The target is a DNA primase/polymerase bifunctional N-terminal domain-containing protein.

Target sequence: MTGPETKAAVEWLTSVAPDPSACRWEWERNPQGIALLPAGRRWDVLILPGGLGYPTLDVLTRLIDRPGPVLADFGESRMGFFVPPGTVSRWIGTGIRGCGQGTWIVVPYPGRATGGVRWLIPPDGTGTLTDAALLEVAMHEAAGAAAGEARGDRDARDDRGRPEG

Starting nanobody, numbered sequentially along the chain: QVQLVESGGGLVQPGGSLRLSCAASGFTFSFPSMGWYRQAPGKQRELVARFNNGGITDYADSVKGRFTISGDNAKNTVYLQMNSLKPEDTAVYYCNAFIFGPGSPLDAHEYWGQGTQVTVSS

This is the structural model for those sequences.
């Protein structure tokens, strides 16, 4: 995993940095460090709680071969989905935290886990991003499935926990 | 609220030394990056030195070998030791920090101090 694909991913990620060459050079000398990269230039990031984010990712991987990059924190309480720039402005009022222009993303080296964050899906170096409409569909399906599972869990617990009588 | 407070600027002769300090307050967790930028009259703000998470220090070419950034994590303070000062180092020096967003290590916000003047003149 440390080859031309990793170098392309690093170049793609660092292209948004204030000084891309310096960022790339420093990061490749110390891949255990994080980079701080500005959102809103070539991608936005939508941050989902883990309870919604993991089922959403499951749905996405069924719908498309290659979702865009996805980050998670070590506590698995938050997941960041890389989406096209401008997506955040269309999501105003949804209750989902969007990171666009003015926000910086904490990014570990592709294939590494450091600084409290890790890649669930690293960038592929070609600029693949998750389409915002597909992400919305996946989130909706995931939320519906979670509601059905909660009802099913209650029904199953009731069956198992009730004596016959 | 986050505050960054610089100190240590002043007037110094060429070849002299100064030590800048930047103390951060108003938050209770570590930050992914903290450092120093400078802006001379009529010029754009430029990186001087930055202390990154992971232990890497990054210096502008014009200050390498003359300036040293260091930190005291217990005090949330970063220092810039400036030796062999030149008239070209005359600028307002700004402390910069990135602080994690609330409840998430995935995003960060940028903060700046008000600046401290360094003047290198005969």
């Amino acid at each position: 995993m440390t080859g031309p694909e990793t170098k392309a991913a690093v170049e793609w990620l660092t292209s948004v940095a204030p000084d891309p060459s310096a960022c790339r050079w420093e990061w490749e000398r110390n891949p255990q460090g994080i980079a701080l990269l500005p959102a809103g230039r070539r991608w936005d990031v939508l941050i989902l709680p883990g309870g919604l984010g993991y089922p959403t990712l499951d749905v996405l991987t069924r719908l498309i071969d290659r979702p865009g990059p996805v980050l998670a924190d070590f506590g698995e309480s938050r997941m960041g989905f890389f989406v096209p720039p401008g997506t955040v402005s269309r999501w105003i009022g949804t209750g989902i935290r969007g990171c666009g222009q003015g926000t910086w993303i904490v990014v570990p080296y592709p294939g590494r886990a450091t600084g409290g964050v890790r890649w669930l899906i690293p960038p592929d170096g070609t600029g693949t991003l998750t389409d915002a409409a597909l992400l919305e569909v996946a989130m909706h399906e995931a939320a519906g499935a979670a509601a059905g599972e909660a009802r099913g869990d209650r029904d199953a617990r009731d069956d198992r926990g009730r004596p016959e009588g | 609220q986050v505050q960054l407070v610089e100190s240590g600027g002043g007037l110094v002769q060429p070849g002299g030394s100064l030590r800048l300090s930047c103390a951060a307050s108003g938050f209770t967790f570590s930050f992914p990056s903290m450092g120093w930028y400078r802006q001379a009259p009529g010029k754009q703000r430029e990186l001087v030195a930055r202390f990154n998470n992971g232990g890497i220090t990054d210096y502008a070419d014009s200050v390498k070998g003359r300036f040293t950034i260091s930190g005291d994590n217990a005090k949330n303070t970063v220092y810039l030791q400036m030796n062999s000062l030149k008239p070209e180092d005359t600028a307002v020096y700004y402390c910069n920090a990135f602080i994690f967003g609330p409840g998430s290590p995935l995003d960060a916000h940028e903060y700046w101090g008000q600046g401290t003047q360094v003047t290198v003149s005969s």

All structures and changes in binding described here came from computation, not from experiment.

## Design 1: I56M and F98Y

The nanobody carrying I56M in CDR2 and F98Y in CDR3 was a poorer predicted binder than its parent, the starting sequence. I56 had only grazed target N30, and methionine made no lasting contact. Y98 lay against target L36 and W104, as phenylalanine had. Its added hydroxyl may have suited this hydrophobic patch less well, but the contacts did not settle the cause.

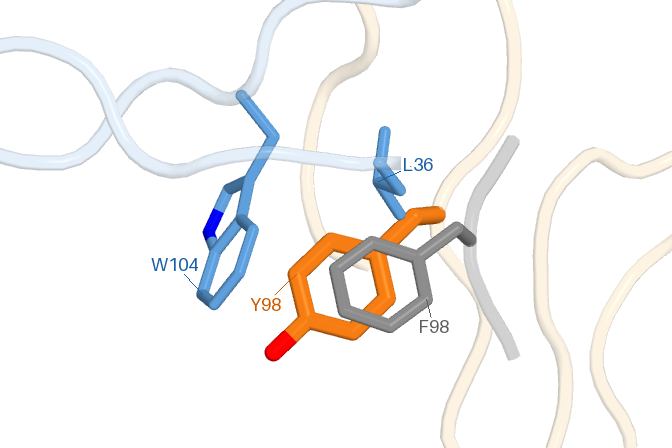
F98Y beside target L36 and W104, with the old side chain in gray, the new one in orange and target residues in blue. These views use one predicted model apiece and draw its polar contacts as dashes; the text follows the consensus of the predictions, so the two can differ.

## Design 2: I56P and F98Y

Pairing I56P with F98Y also underperformed the parent sequence in silico. The nanobody shifted, bringing P56 against target C23, E26 and W27. Binder G54 and S104 gained hydrogen bonds to target G33 and D73, respectively, and binder D58 no longer sat near the like charge of target E26. However, binder P32 left target L36, and binder L106 left target D73. The new contacts apparently did not make up for the shift or for Y98, which kept its partners.

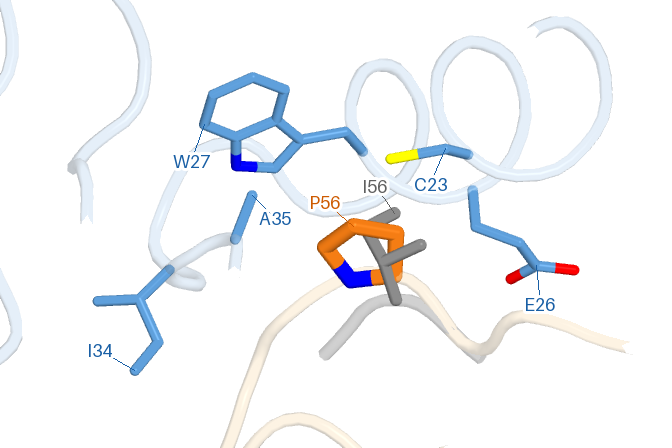
I56P near target C23, E26 and W27, with the old binder laid onto the new pose.

## Design 3: S33G and P102Y

S33G in CDR1 and P102Y in CDR3 were together predicted to impair binding severely. No reliable complex emerged, so the new contacts could not be read. S33 had only brushed target L36, and P102 target R97. Both mutations give the backbone more freedom, so a loss of loop shape was one possible cause.

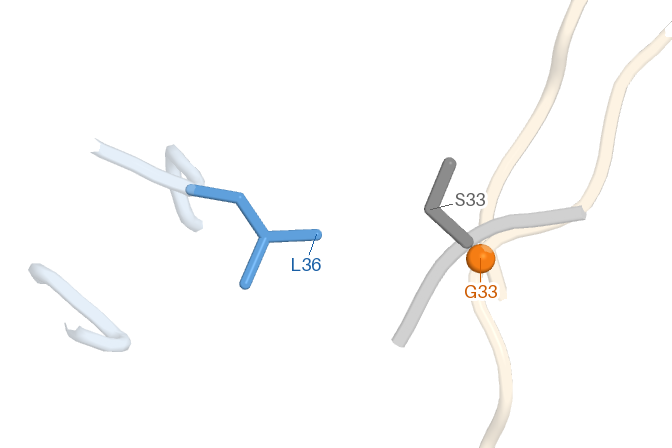
S33G near target L36, with the variant laid onto the parent's pose.

## Design 4: P105L and H109Y

With P105L and H109Y in CDR3, the nanobody outperformed the parent sequence in silico. P105 had rested against target D73, whereas leucine reached target G116. H109 had lacked a stable partner, but tyrosine settled against T103 in a target loop. Binder P102 also gained a backbone hydrogen bond to target R97. The larger side chains may have seated CDR3 more snugly, though their contributions could not be separated. This design became the parent sequence.

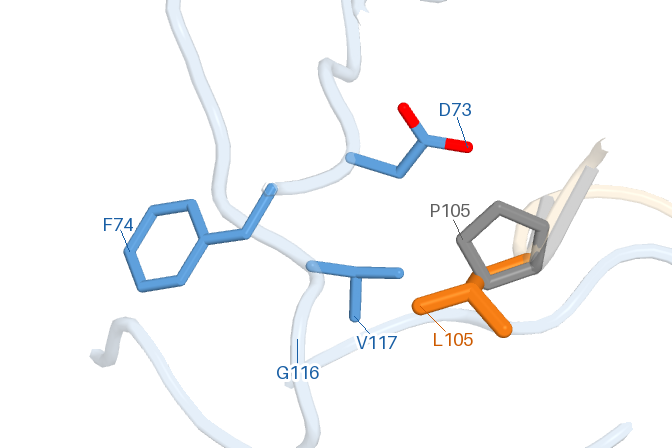
P105L among target D73, F74, G116 and V117.

## Design 5: G101N and E110D

The CDR3 mutations G101N and E110D gave a much poorer predicted binder. N101 leaned on target R97, which glycine had scarcely reached, while position 110 remained at the fringe of target W104. Binder P102 lost its hydrogen bond to R97, and binder D107 lost contact with target I47. Glycine allows backbone angles that most residues disfavor, so replacing it may have distorted the loop.

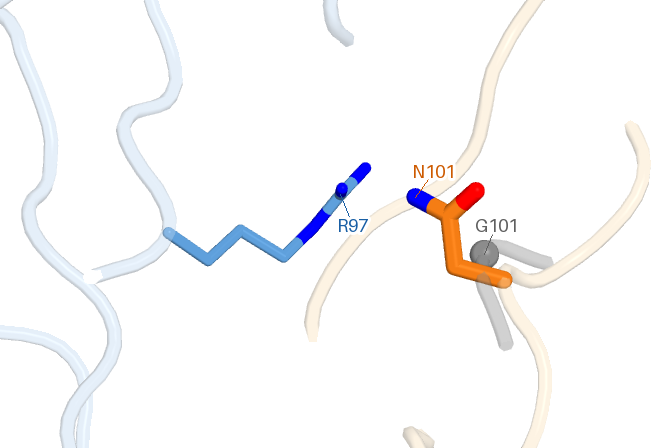
G101N next to target R97.

## Design 6: G103R and E110D

Combining G103R with E110D underperformed by a wide margin in silico, and the nanobody could not be placed with confidence. G103 had been in slight contact with target R78, so arginine may have brought both crowding and charge repulsion. E110D, near target W104, was shared with the previous design, however, and could have contributed to both losses.

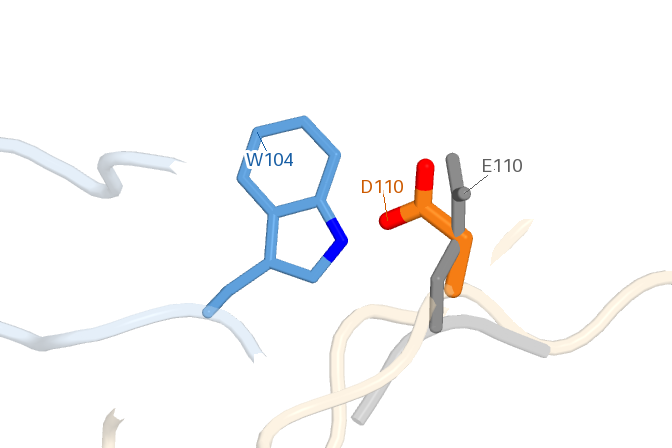
E110D near target W104, with the variant laid onto the parent's pose.

## Design 7: P32V and S104T

P32V in CDR1 and S104T in CDR3 were predicted to improve binding. Valine preserved the hydrophobic contact with target L36. In the parent sequence, binder S104 had only skimmed its neighbors; threonine hydrogen-bonded to target D73 and nestled against target R78. Its methyl branch may have helped orient the hydroxyl.

Nearby, binder P102 now lay against target R97, and binder L105 moved from target G116 to the more hydrophobic V117. Both mutations were carried into the new parent sequence.

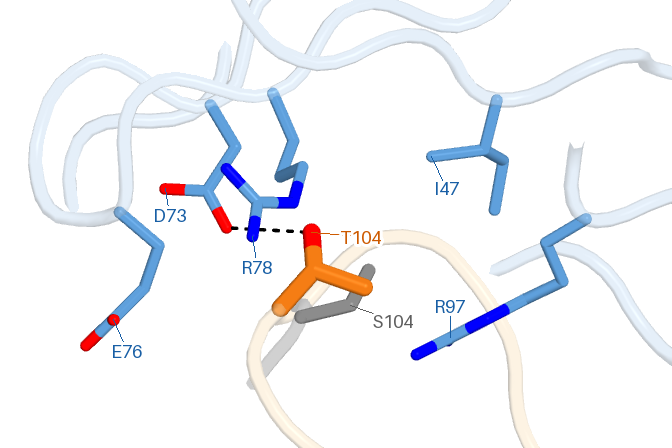
S104T surrounded by target I47, D73, E76, R78 and R97.

## Design 8: P102R and Y109L

Introducing P102R and Y109L into CDR3 produced a far poorer predicted binder. R102 retained the backbone hydrogen bond to target R97 but lost proline's close fit against it, and put a positive charge near another. L109 still met target T103, though without a flat aromatic face. Either change could have outweighed the contact that binder L105 gained with target D73.

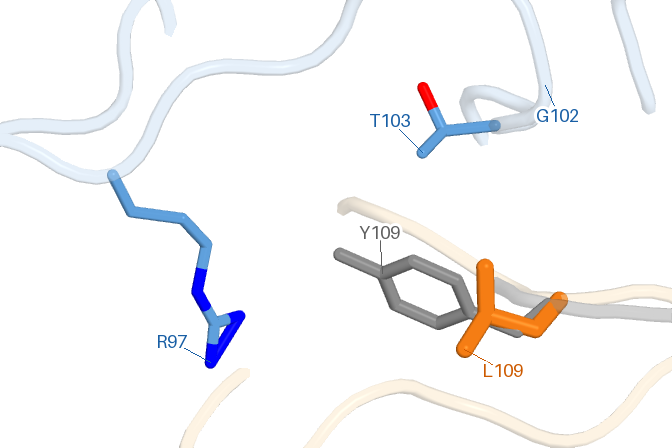
Y109L beside target R97, G102 and T103.

## Design 9: F98W and Y109H

F98W with Y109H was predicted to impair binding greatly. Tryptophan contacted the same target residues as phenylalanine, L36 and W104, so its bulk brought no new partner. Returning to histidine at 109 gave up the contact with target T103, and binder L105 slipped off target V117. These losses were consistent with a role for tyrosine, although the larger ring at 98 might also have displaced the loop.

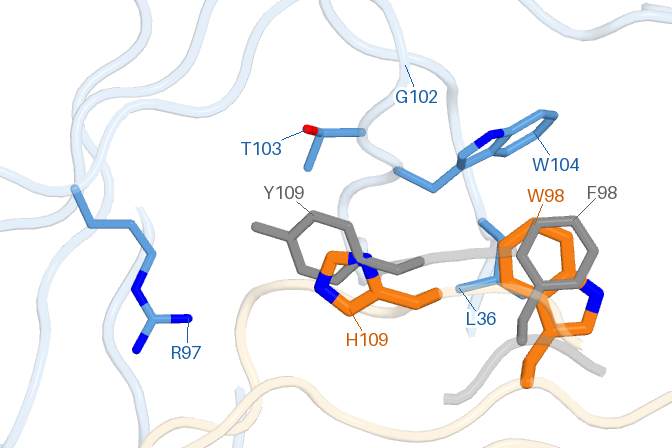
F98W and Y109H with target L36, T103 and W104.

## Design 10: T104S and L105T

The design bearing T104S and L105T underperformed in silico. Serine lost threonine's hydrogen bond to target D73 and its contact with target R78. T105 kept the backbone hydrogen bond to D73 and added one through its side chain, but no longer reached target V117. Binder P102 also lost its close fit against target R97. The new polar contact seemed insufficient to replace what was lost.

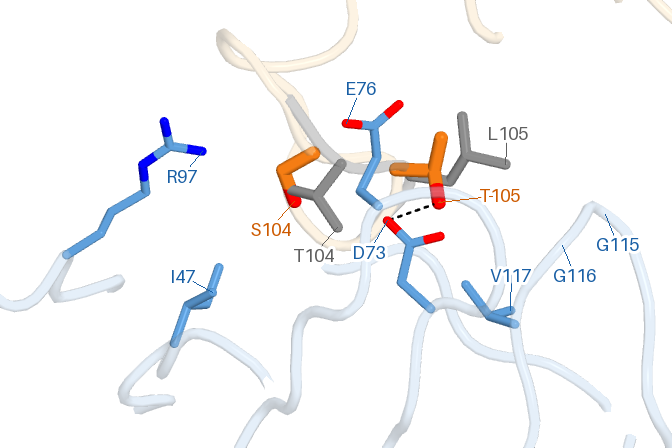
T104S and L105T near target I47, D73, R97 and V117.

## Design 11: G101D and P102W

G101D and P102W together made the nanobody a much poorer predicted binder, with no dependable model of the complex. In the parent sequence, G101 had lightly touched target R97, while P102 had rested on it and hydrogen-bonded to it. Aspartate might seem a natural partner for arginine, but replacing both glycine and proline probably disturbed the shape of this stretch.

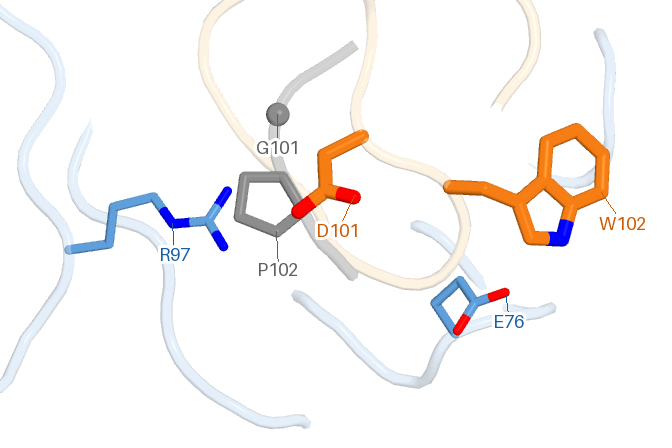
G101D and P102W near target E76 and R97, with the variant laid onto the parent's pose.

## Design 12: F100V and D107N

A nanobody with F100V and D107N in CDR3 strongly underperformed in silico. F100 had covered target V106, which the shorter valine no longer reached steadily. N107 stayed against target I47 and C99, but the salt bridge to target R97 became a hydrogen bond from a neutral side chain. Binder P102, L106 and Y109 also lost their packing against target R97, I47 and T103, respectively. Removing a hydrophobic anchor and a charge pair at once appeared to loosen much of the loop.

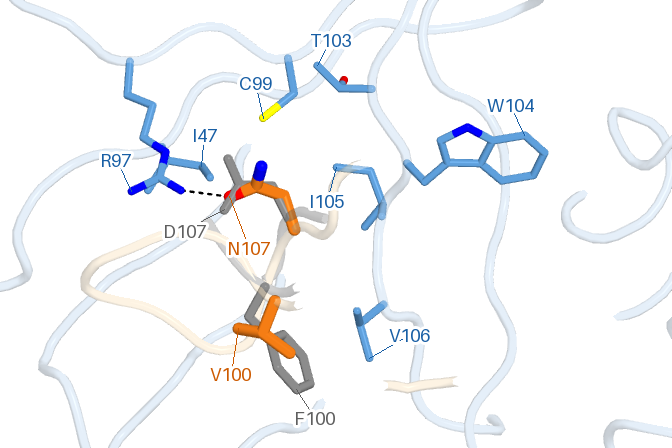
F100V and D107N with target I47, R97, C99 and V106.

## Design 13: T104Y and L106F

T104Y and L106F were predicted to impair binding substantially. Binder L106 had filled a site formed by target I47, L71, D73, R78, M79 and V117, while its backbone paired with target V106. Phenylalanine kept most of this, losing D73 and adding A72 and G80. Tyrosine at 104 found no stable partner, forfeiting threonine's contacts with target D73 and R78.

Binder L105 gained contacts with target I47 and R78 but lost its backbone bond to D73, and binder P102 let go of target R97. The two rings may have been too bulky for the original arrangement.

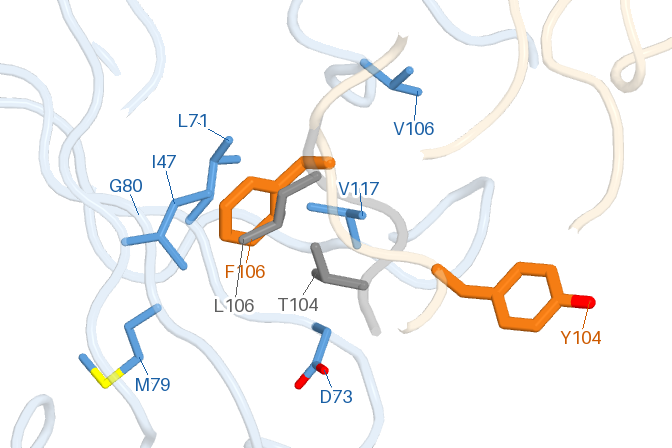
T104Y and L106F among target I47, L71, D73, M79, G80 and V117.

## Design 14: V32F and P102R

A poorer predicted binder resulted from V32F and P102R. Phenylalanine kept target L36 and extended to target I34. As in design 8, R102 held its backbone hydrogen bond to target R97 without fitting against it, and here binder L105 also lost target V117. The cost of arginine could have masked any benefit from the larger CDR1 side chain.

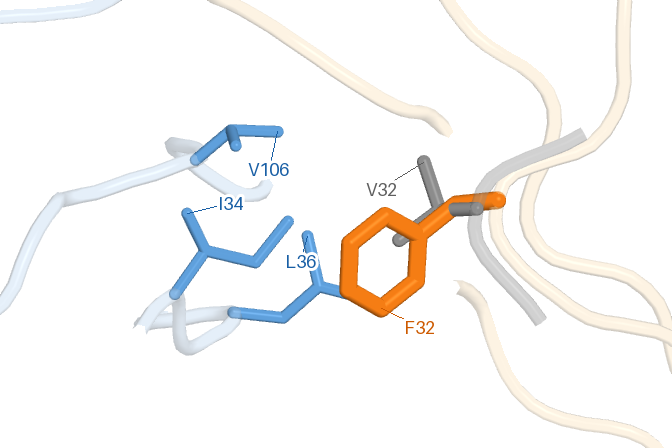
V32F beside target I34, L36 and V106.

## Design 15: I56L and T104R

The combination of I56L and T104R fell far short of the parent sequence, underperforming in silico and yielding no trustworthy binding mode. I56L was a conservative change at the edge of the interface, by target N30. T104R seemed the likelier cause, since it replaced a compact partner of target D73 with a long, positive side chain near target R78 and R97.

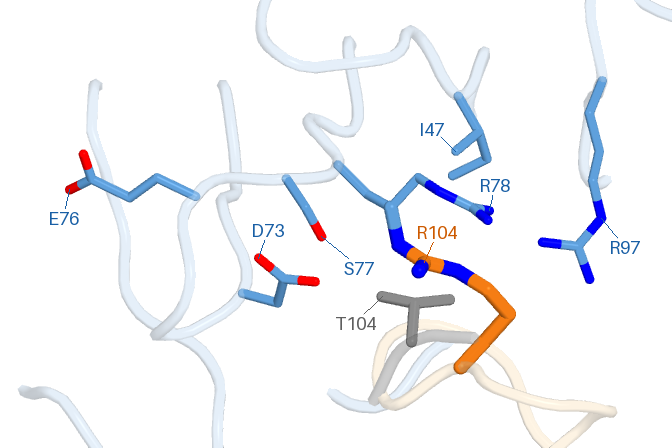
T104R amid target D73, E76, R78 and R97.

## Design 16: L106Y and A108Q

L106Y and A108Q in CDR3 were predicted to impair binding sharply, and the nanobody's position became uncertain. Binder L106 and A108 had formed backbone hydrogen bonds with V106 and W104 along a target strand. Tyrosine would have to fit a larger, polar group into leucine's mostly hydrophobic site, and glutamine needs more room than alanine. Either might have disrupted the pairing.

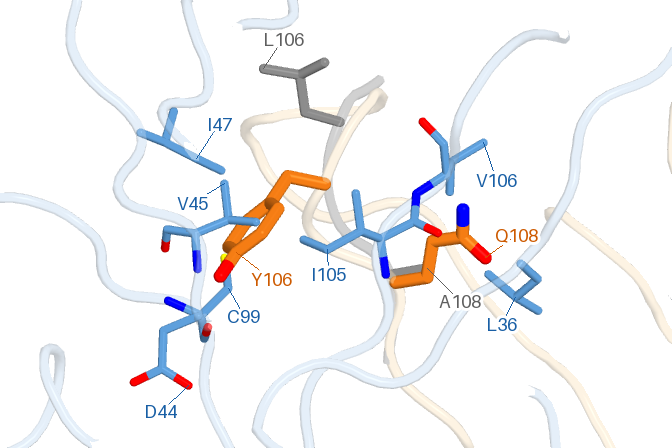
L106Y and A108Q near target L36, I47, C99 and V106, with the variant laid onto the parent's pose.

## The resulting nanobody

Design 7 was the best overall, carrying P32V, S104T, P105L and H109Y. It was a far better predicted binder than the starting nanobody, and its interface was modelled with confidence.

Final sequence: QVQLVESGGGLVQPGGSLRLSCAASGFTFSFVSMGWYRQAPGKQRELVARFNNGGITDYADSVKGRFTISGDNAKNTVYLQMNSLKPEDTAVYYCNAFIFGPGTLLDAYEYWGQGTQVTVSS

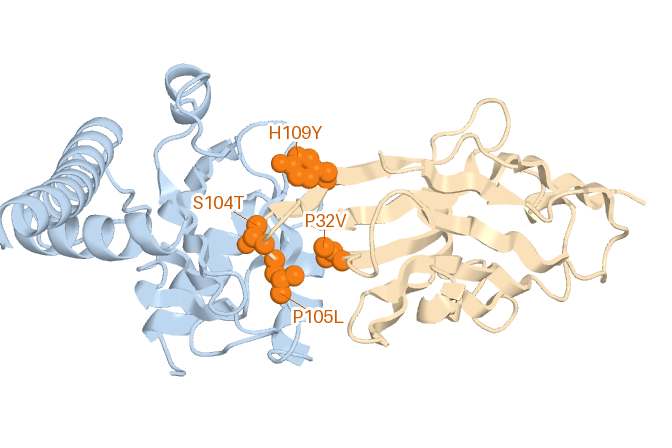
The final complex, with the target in pale blue, the binder in pale orange and the mutated side chains as orange spheres.

## What the predictions favored

CDR3 carried most of the interface. The predictions favored backbone pairing of binder L106 and A108 with target V106 and W104, with leucine filling the site around target I47, L71 and V117. They also favored aspartate at binder 107 opposite target R97, and phenylalanines at binder 98 and 100 over target L36, W104 and V106.

Around this core, the preferred binder residues were a small hydroxyl-bearing threonine at 104 for target D73, leucine at 105 for target V117, tyrosine at 109 for target T103, and valine at 32 for target L36.

The predictions argued against replacing the binder's G101, P102 and G103, placing arginine near target R78 and R97, or enlarging binder residues 98, 104 and 106. Because mutations always came in pairs, these preferences remained inferences. Across the designs, an added contact was no guarantee of better predicted binding, especially when CDR3 lost its hold elsewhere.